Side-chain changes in a nanobody against a Lachnospiraceae HTH domain-containing protein

The site on this HTH domain-containing protein from Lachnospiraceae posed a problem of mixed chemistry. One helical surface interleaved acidic, basic and nonpolar side chains, with strand and loop residues alongside. A binder had to cover the nonpolar patches while accommodating charges of both signs. The starting binder was a 122-residue nanobody. Every structure and binding effect described here was a computational prediction, not a measurement.

Target sequence: MKGKKYFRVLYMYDQMKAGKVVVTTDAINMFDVDRRTIQRDLNEIRCYLADRKVLDGTVTDMVVYDKSKGGYILKEVA

Starting nanobody: QVQLQESGGGLVQAGGSLRLSCAASGNIFRIFYSGWYRQAPGKEREFVAGISSRGYTRYADSVKGRFTISRDNAKNTVYLQMNSLKPEDTAVYYCAVRAATPGTPYGAYEYWGQGTQVTVSS

Here is the predicted structure of the unmutated complex.
Amino acid sequence: MKGKKYFRVLYMYDQMKAGKVVVTTDAINMFDVDRRTIQRDLNEIRCYLADRKVLDGTVTDMVVYDKSKGGYILKEVA
Amino acid sequence: QVQLQESGGGLVQAGGSLRLSCAASGNIFRIFYSGWYRQAPGKEREFVAGISSRGYTRYADSVKGRFTISRDNAKNTVYLQMNSLKPEDTAVYYCAVRAATPGTPYGAYEYWGQGTQVTVSS
Repeated sequence: MKGKKYFRVLYMYDQMKAGKVVVTTDAINMFDVDRRTIQRDLNEIRCYLADRKVLDGTVTDMVVYDKSKGGYILKEVA
Repeated sequence: QVQLQESGGGLVQAGGSLRLSCAASGNIFRIFYSGWYRQAPGKEREFVAGISSRGYTRYADSVKGRFTISRDNAKNTVYLQMNSLKPEDTAVYYCAVRAATPGTPYGAYEYWGQGTQVTVSS
């Protein structure tokens, strides 16, 4: 399942928004891209959330790596 | 780790100006957000100004038109230009950033400075 960037970014964001963990190796295999590409996609989500935090002031979430869950999650940060 | 150091605080008369700096040091991959917050004695810390990596800005209503946030990405430094200062601007000013550091996997965290005192006398 080789996806364009907009699909990969939206899909991973939707998964994390739904409370799911994005595991890098699963994303690599699902989208048929390399690790660096997945890391860039996750950083695009981080940029989006930072823009939203500034633009509307109510966004508190960050994309963080959770070691115990072995992947990326959305974490509410004060 | 990322360390933030605020500077530029001090004592100033009402109507005066100060420019705060917040220099980020350490192993920084990318800064996504930088912000200024303040806390006066006996009050809760409040948002003052923020800037995103794409340059969008937001200001608290109480400072809009008087304060300007800006940054220098080459220096990993964010600034707060404070004009037309009032006694009610007296507070400890903190900077905060959301940044990623290098590593596997890439982590992103929120980091805070230790604060710089701004005192505006009548």

Residues were numbered sequentially along each chain, without an antibody numbering scheme. All mutations were in the binder, mainly affecting contacts made by its loops CDR1, CDR2 and CDR3. Each mutant was built on and compared with the best design up to that point, called the template.

Mutant 1. S53G and Y56R changed CDR2, where S53 grazed target C47 and D51, and Y56 lay against target D51, V54 and L55. There was reason to expect binding to be about as strong as before, and the template was kept. G53 made no stable contact, while R56 still reached target D51 and L55 but not V54. The long arginine side chain may have replaced part of the ring's packing.

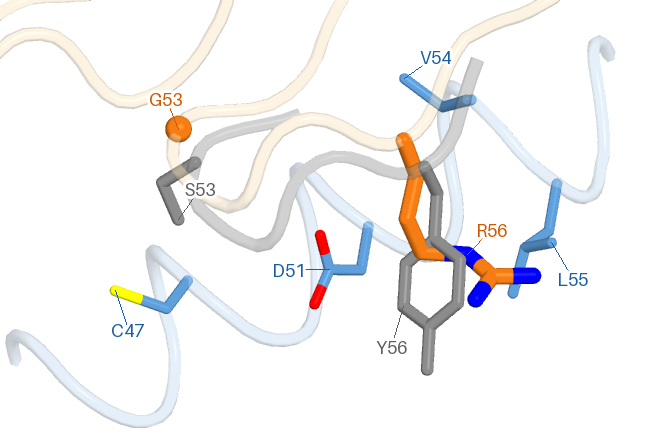
Y56R and S53G near target C47, D51, V54 and L55, with old side chains in gray, new ones in orange and target residues in blue. In every panel, a dashed line is a polar contact in that particular model; only those that persist from model to model count as bonds in the text.

Mutant 2. S52M and R54H altered two CDR2 residues that met target D51. S52 hydrogen-bonded to it and packed against it and target V54, while R54 formed salt bridges with target E44 and D51. With these mutations in place, the binder was predicted to underperform the template by a wide margin. No reliable bound structure emerged. Methionine lacks the hydroxyl and histidine is short and mostly neutral, so either could have disrupted the polar pairing.

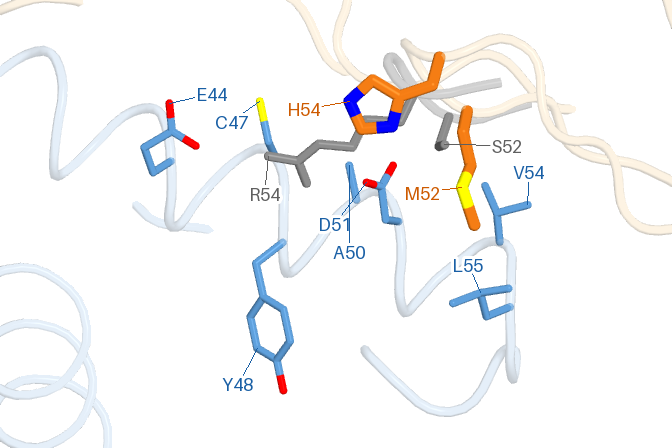
S52M and R54H near target E44, D51 and V54.

Mutant 3. Y33L replaced a CDR1 ring that rested on target K53 and V54. R98T replaced a CDR3 arginine that packed against target M62 and the like-charged K53 and hydrogen-bonded to the backbone of target D61. The pair hurt predicted binding and was dropped. L33 touched only target K53, T98 touched only target M62, and binder E110 lost target V77. The lost packing may have outweighed any relief of charge repulsion.

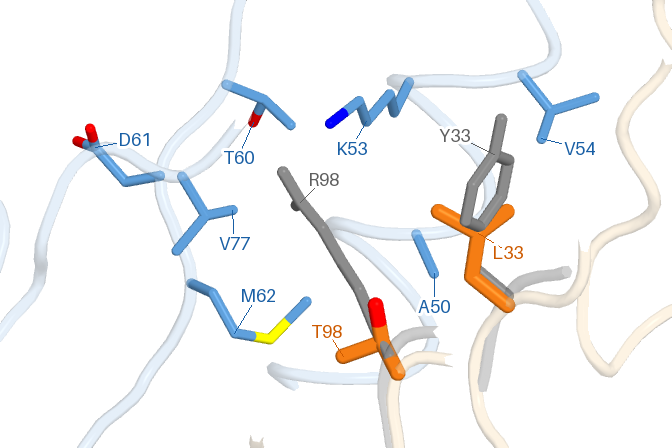
R98T and Y33L near target K53, V54, D61, M62 and V77.

Mutant 4. T57D and R58I changed CDR2, where T57 brushed target V54 and R58 lay across target V54 and G57. With them, the binder was predicted to hold the target far less firmly, and they were discarded. The complex could not be modelled with confidence. Adding an acid and removing a base may have made the loop too negative for this acid-bearing part of the target, although the two effects were not separated.

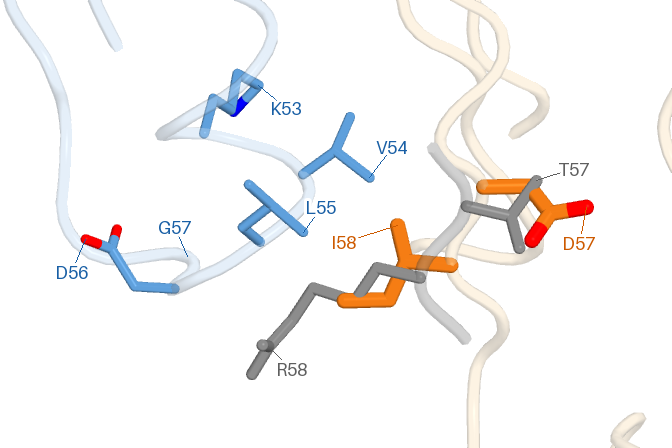
R58I and T57D near target V54, D56 and G57.

Mutant 5. R98L and G107T changed CDR3. R98 sat close to target K53 and contacted target M62 and the D61 backbone, while G107 only skimmed target R46. Once these were engineered in, the modelled binder was a tighter partner, and it became the template. L98 packed against target V77, and T107 packed against target Y65 and hydrogen-bonded to its backbone. Binder Y37 and E110 gained hydrogen bonds to the backbone of target A78, and binder W112 settled against that residue, although binder Y106 left target Q39. Removing a positive charge near target K53 and adding a polar anchor were both plausible causes.

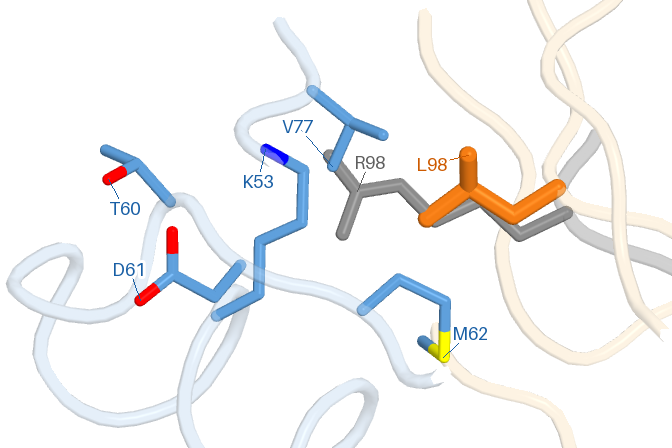
R98L near target K53, D61, M62 and V77.

Mutant 6. Y33L and Y56F replaced the tyrosines covering target K53 and V54, and target D51, V54 and L55, respectively. This variant was predicted to engage the target less strongly than the template and was not kept. F56 preserved the tyrosine's contacts, but L33 again missed target V54. Binder L98 shifted from target V77 to M62, binder Y106 regained target Q39, and binder Y37 and E110 lost their respective contacts with target A78 and V77. Y33L, shared with mutant 3, was the likelier cause.

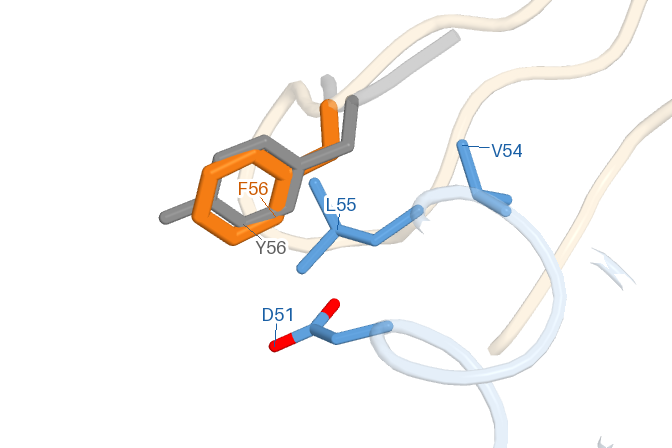
Y56F near target D51, V54 and L55.

Mutant 7. F32Q removed a CDR1 ring from target R46 and C47, and S52D replaced the serine bonded to target D51. There was reason to expect much weaker binding, so the template stood. No dependable binding geometry was found. An aspartate facing target D51 would probably be repelled, and glutamine offers less nonpolar surface than phenylalanine.

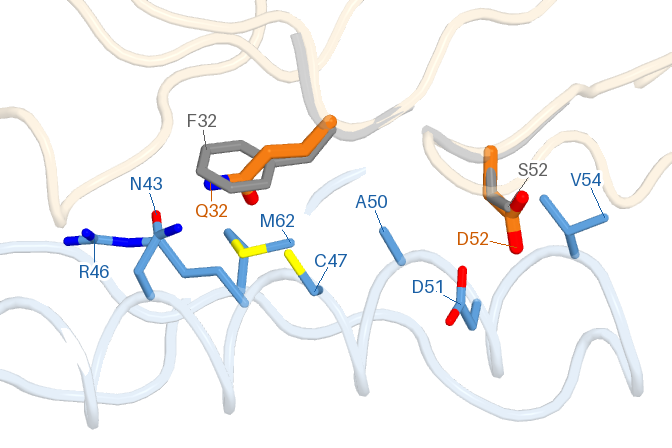
S52D and F32Q, laid onto the earlier design's pose, near target R46, C47, D51 and V54.

Mutant 8. S52T added a methyl group to the serine that met target D51 and V54, and R58Q replaced the arginine on target V54 and G57. With both in place, the binder appeared in the model to fall far short of the template, and neither was retained. Its placement on the target was uncertain. Threonine keeps a hydroxyl, so crowding at position 52, the loss of R58, or both may have been responsible.

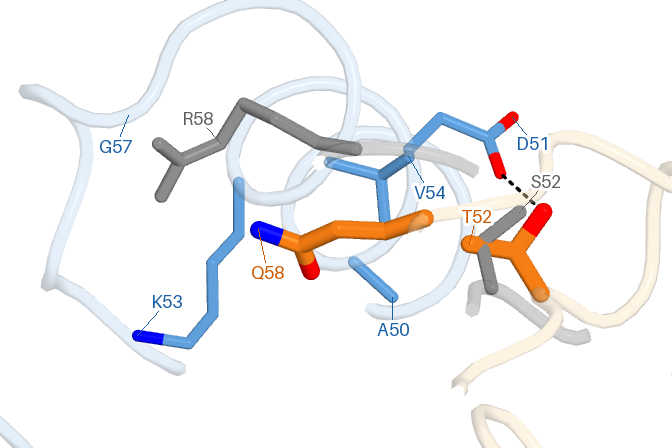
S52T and R58Q near target D51, V54 and G57.

Mutant 9. F32Y added a hydroxyl to the ring on target R46 and C47, and T57S trimmed a residue in marginal contact with target V54. Together they neither clearly helped nor hurt computed binding, and the template was unchanged. Y32 kept the packing, extended it to target N43, and hydrogen-bonded to target N43 and R46. S57 remained peripheral. The new bonds may have merely repaid the cost of removing water from these polar groups.

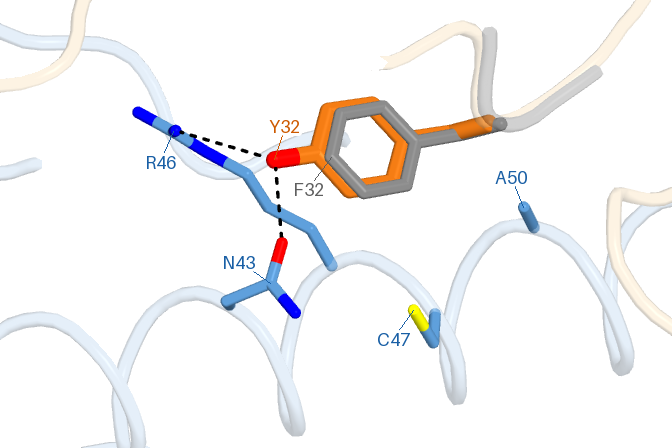
F32Y near target N43, R46 and C47.

Mutant 10. Y56R replaced the ring on target D51, V54 and L55. Y106V replaced a CDR3 tyrosine that packed against and hydrogen-bonded to target N43, and whose backbone bonded to target R46 and Y72. With these mutations, the binder was predicted to hold the target about as firmly, and they were not adopted. R56 and binder S52 both lost touch with target V54. V106 gave up target N43 but kept the backbone bonds, suggesting that the ring at this position was dispensable.

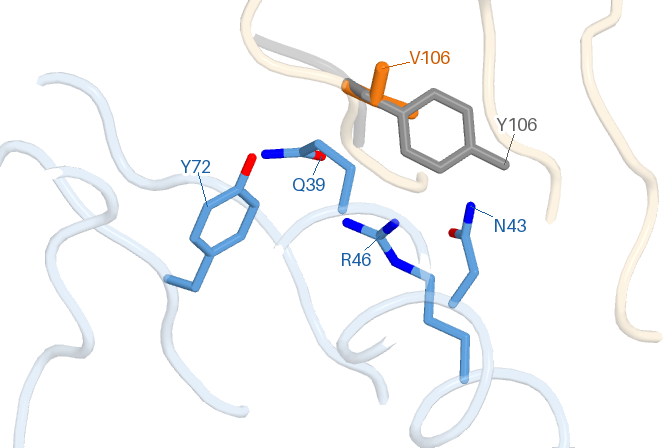
Y106V near target Q39, N43, R46 and Y72.

Mutant 11. S52R lengthened the residue facing target D51 and V54, and R58G removed the side chain lying on target V54 and G57. Engineered into the binder, these made it a far looser partner in the prediction and were rejected. No trustworthy complex resulted. Arginine could in principle pair with target D51, but it may not have fitted in the serine's space, and glycine could not supply the packing of R58.

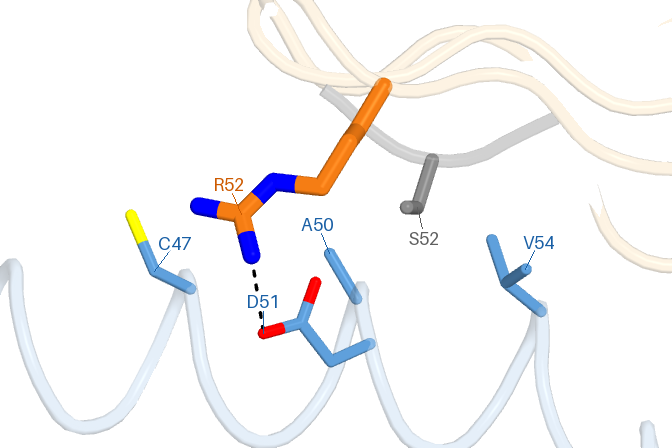
S52R near target C47, A50, D51 and V54.

Mutant 12. F32P and Y33R replaced the adjacent CDR1 rings, the first on target R46 and C47 and the second on target K53 and V54. The variant was predicted to engage the target far less strongly and was set aside. P32 touched only target R46. R33 reached target A50, K53 and V54, but brought a positive charge beside the lysine. Binder Y37, Y56 and R58 lost contact with target A78, V54 and G57, respectively, while binder Y106 regained target Q39. Charge repulsion and a loop distorted by proline were both possible explanations.

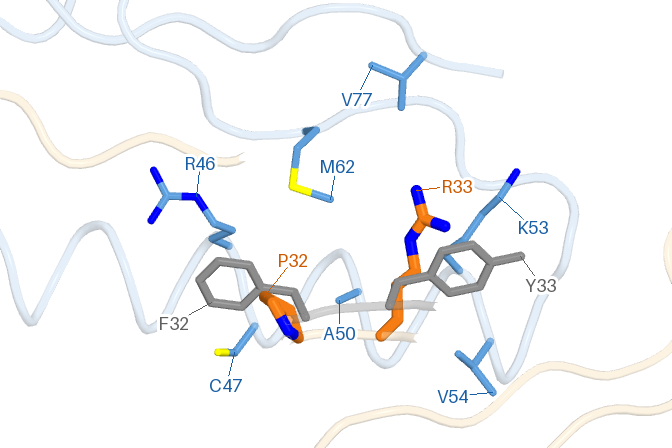
Y33R and F32P near target R46, C47, A50, K53 and V54.

Mutant 13. S52F replaced the serine bonded to target D51, and Y56F removed the hydroxyl from the ring on target D51, V54 and L55. There was reason to expect far weaker binding, and the template was retained. The model did not settle on a credible complex. Since F56 had kept its contacts in mutant 6, suspicion fell on F52, which was bulky and unable to supply the serine's hydrogen bond.

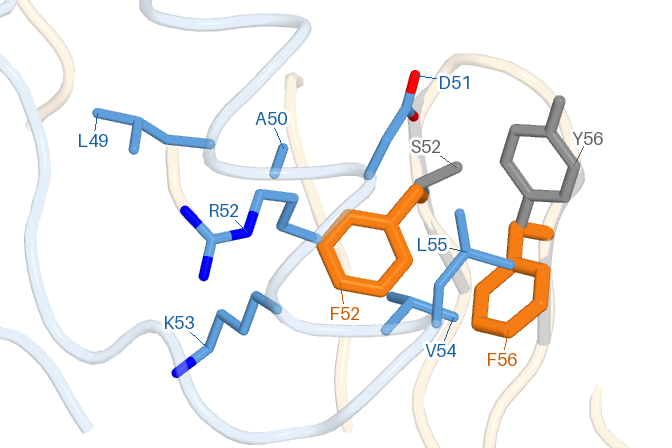
S52F and Y56F, laid onto the earlier design's pose, near target A50, D51, V54 and L55.

Mutant 14. R54Y replaced the arginine bridging target E44 and D51, and L98K replaced the leucine on target V77. With these in place, the binder was predicted to underperform the template severely, so they were abandoned. Its bound position could not be established. Tyrosine cannot form salt bridges, and lysine restored a positive charge that probably lay near target K53. Either could have contributed.

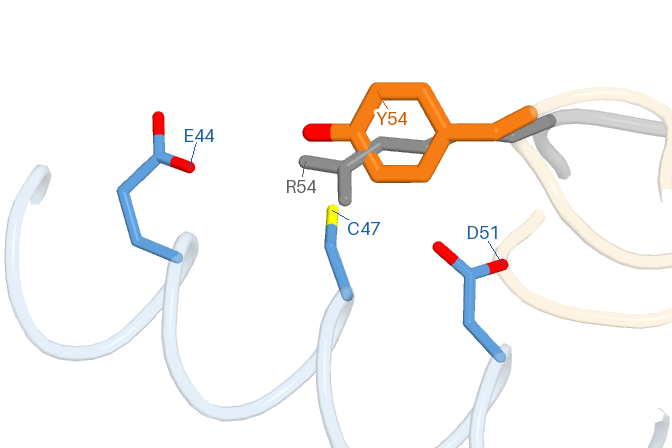
R54Y near target E44, C47 and D51.

Mutant 15. Y33I replaced the ring on target K53 and V54, and G50K added a side chain where CDR2 scarcely met target V54. The combination hurt computed binding and was not carried forward. I33 contacted target A50, K53 and V54, and K50 packed against target V54. Binder P105 and Y106 gained contacts around target R46, Y65 and Y72, but binder F32, Y37 and Y56 lost target C47, A78 and V54, respectively. The new side chains may have displaced better-fitting neighbours.

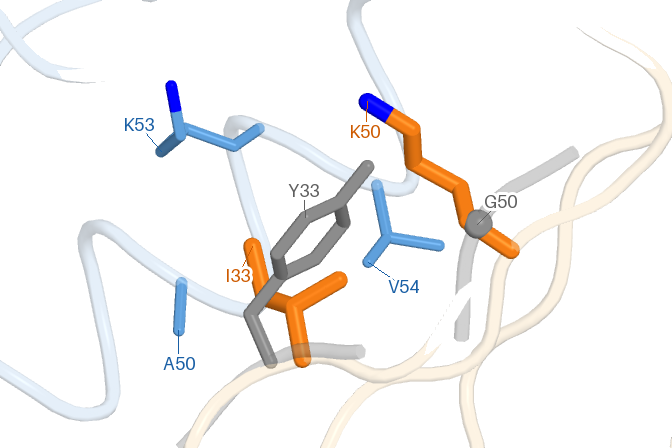
Y33I and G50K near target A50, K53 and V54.

Mutant 16. R58K changed the basic residue on target V54 and G57, and L98V shortened the residue on target V77. With them, the modelled binder held the target about as firmly as before, and the template remained. K58 kept the arginine's contacts, while V98 packed against target M62 in place of V77. Both positions apparently tolerated a substitute of similar chemistry.

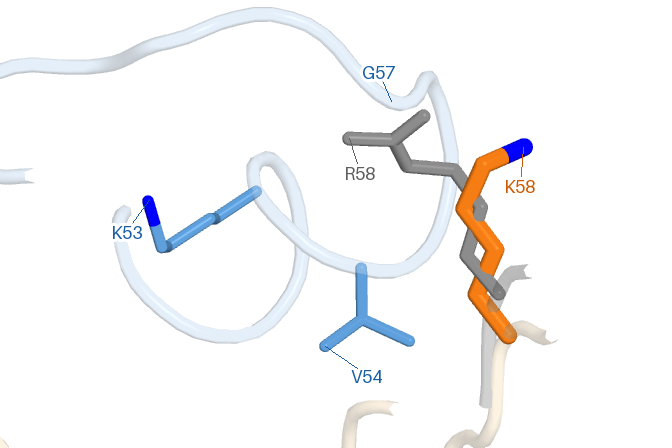
R58K near target K53, V54 and G57.

Mutant 17. F32R and Y33M put flexible chains in place of the CDR1 rings, which covered target R46 and C47, and target K53 and V54. Their introduction was predicted to make the binder a much looser partner, and they were dropped. No convincing bound arrangement remained. R32 would have faced the like-charged target R46, and methionine may have been a poor replacement for a flat ring.

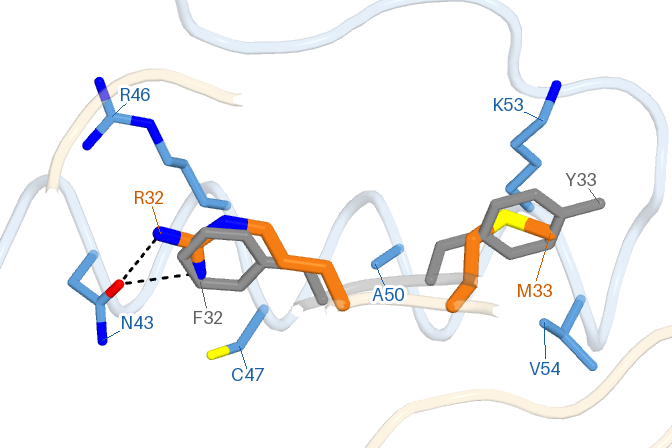
F32R and Y33M near target R46, C47, K53 and V54.

Mutant 18. Y56F changed the ring on target D51, V54 and L55, and A100L enlarged a CDR3 residue with no persistent target contact. This variant was predicted to engage the target more strongly and became the template. F56 kept the same contacts, while L100 lightly touched target N43 and R46. The more hydrophobic ring may have suited the valine and leucine beneath it, or L100 may have supported its loop, but the contacts did not clearly explain the gain.

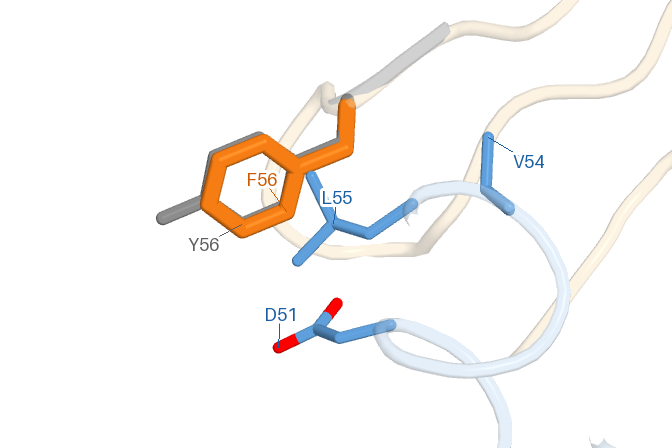
Y56F near target D51, V54 and L55.

Mutant 19. T104S and Y106D changed CDR3. T104 had no lasting target contact, and Y106 in this template hydrogen-bonded through its backbone to target Y72. There was reason to expect stronger binding, and the mutant became the template. S104 grazed target Y65 and K67, and D106 grazed target R46 and Y72. Binder T107 gained a hydrogen bond to target R46, and binder A108 packed against target M62. The loop may have settled more favorably, perhaps aided by a negative charge near target R46, although no salt bridge appeared and neither mutation was tested alone.

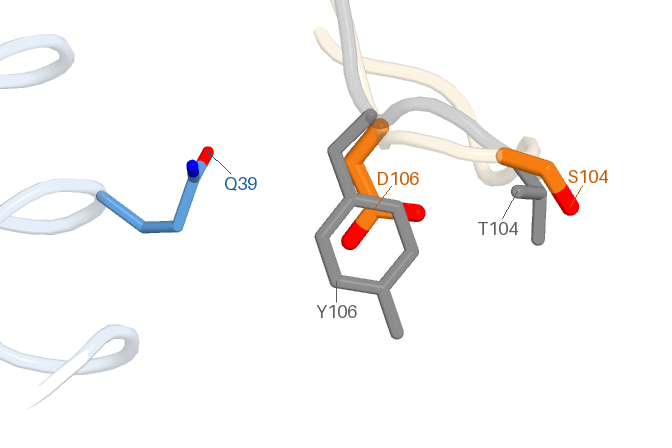
Y106D and T104S near target Q39.

Mutant 19 was the best design overall, carrying Y56F, R98L, A100L, T104S, Y106D and G107T. Its interface was modelled with confidence, and its predicted binding was far better than that of the starting nanobody.

Final nanobody: QVQLQESGGGLVQAGGSLRLSCAASGNIFRIFYSGWYRQAPGKEREFVAGISSRGFTRYADSVKGRFTISRDNAKNTVYLQMNSLKPEDTAVYYCAVLALTPGSPDTAYEYWGQGTQVTVSS

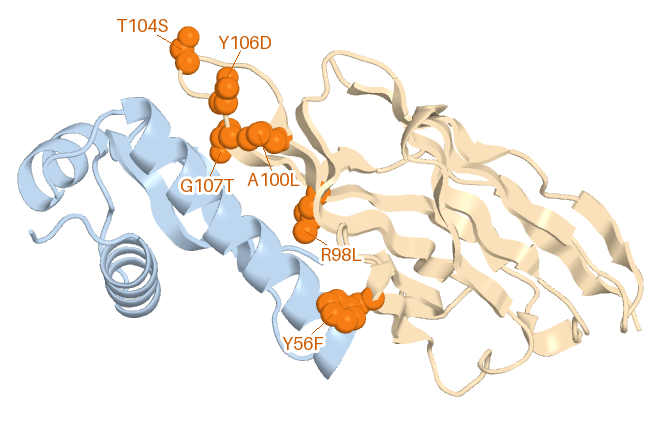
The whole final complex, with the target in pale blue, the binder in pale orange and the side chains that differ from the start as orange spheres.

Because mutations came in pairs, the preferences of individual positions were inferences. Along the target helix, the predictions favored a small hydroxyl-bearing serine at binder position 52 for target D51, and an arginine at 54 for target E44 and D51. Every mutant that changed either fared far worse. They also favored phenylalanine or tyrosine at binder position 32 over target R46 and C47, and tyrosine at 33 over target K53 and V54. Phenylalanine suited position 56, though tyrosine and arginine were tolerated, and position 58 appeared to need a long basic side chain on target V54 and G57.

In CDR3, the predictions favored leucine or valine at 98, near target V77 and M62, and threonine at 107 to bond with target R46 and the Y65 backbone. Position 106 did not need a ring. Binder Y37, E110 and W112 completed the interface at target A78. The changes to avoid, on these predictions, were a larger or acidic residue at 52, loss of the charge at 54 or 58, loss of either CDR1 ring, and positive charges placed against target R46 or K53.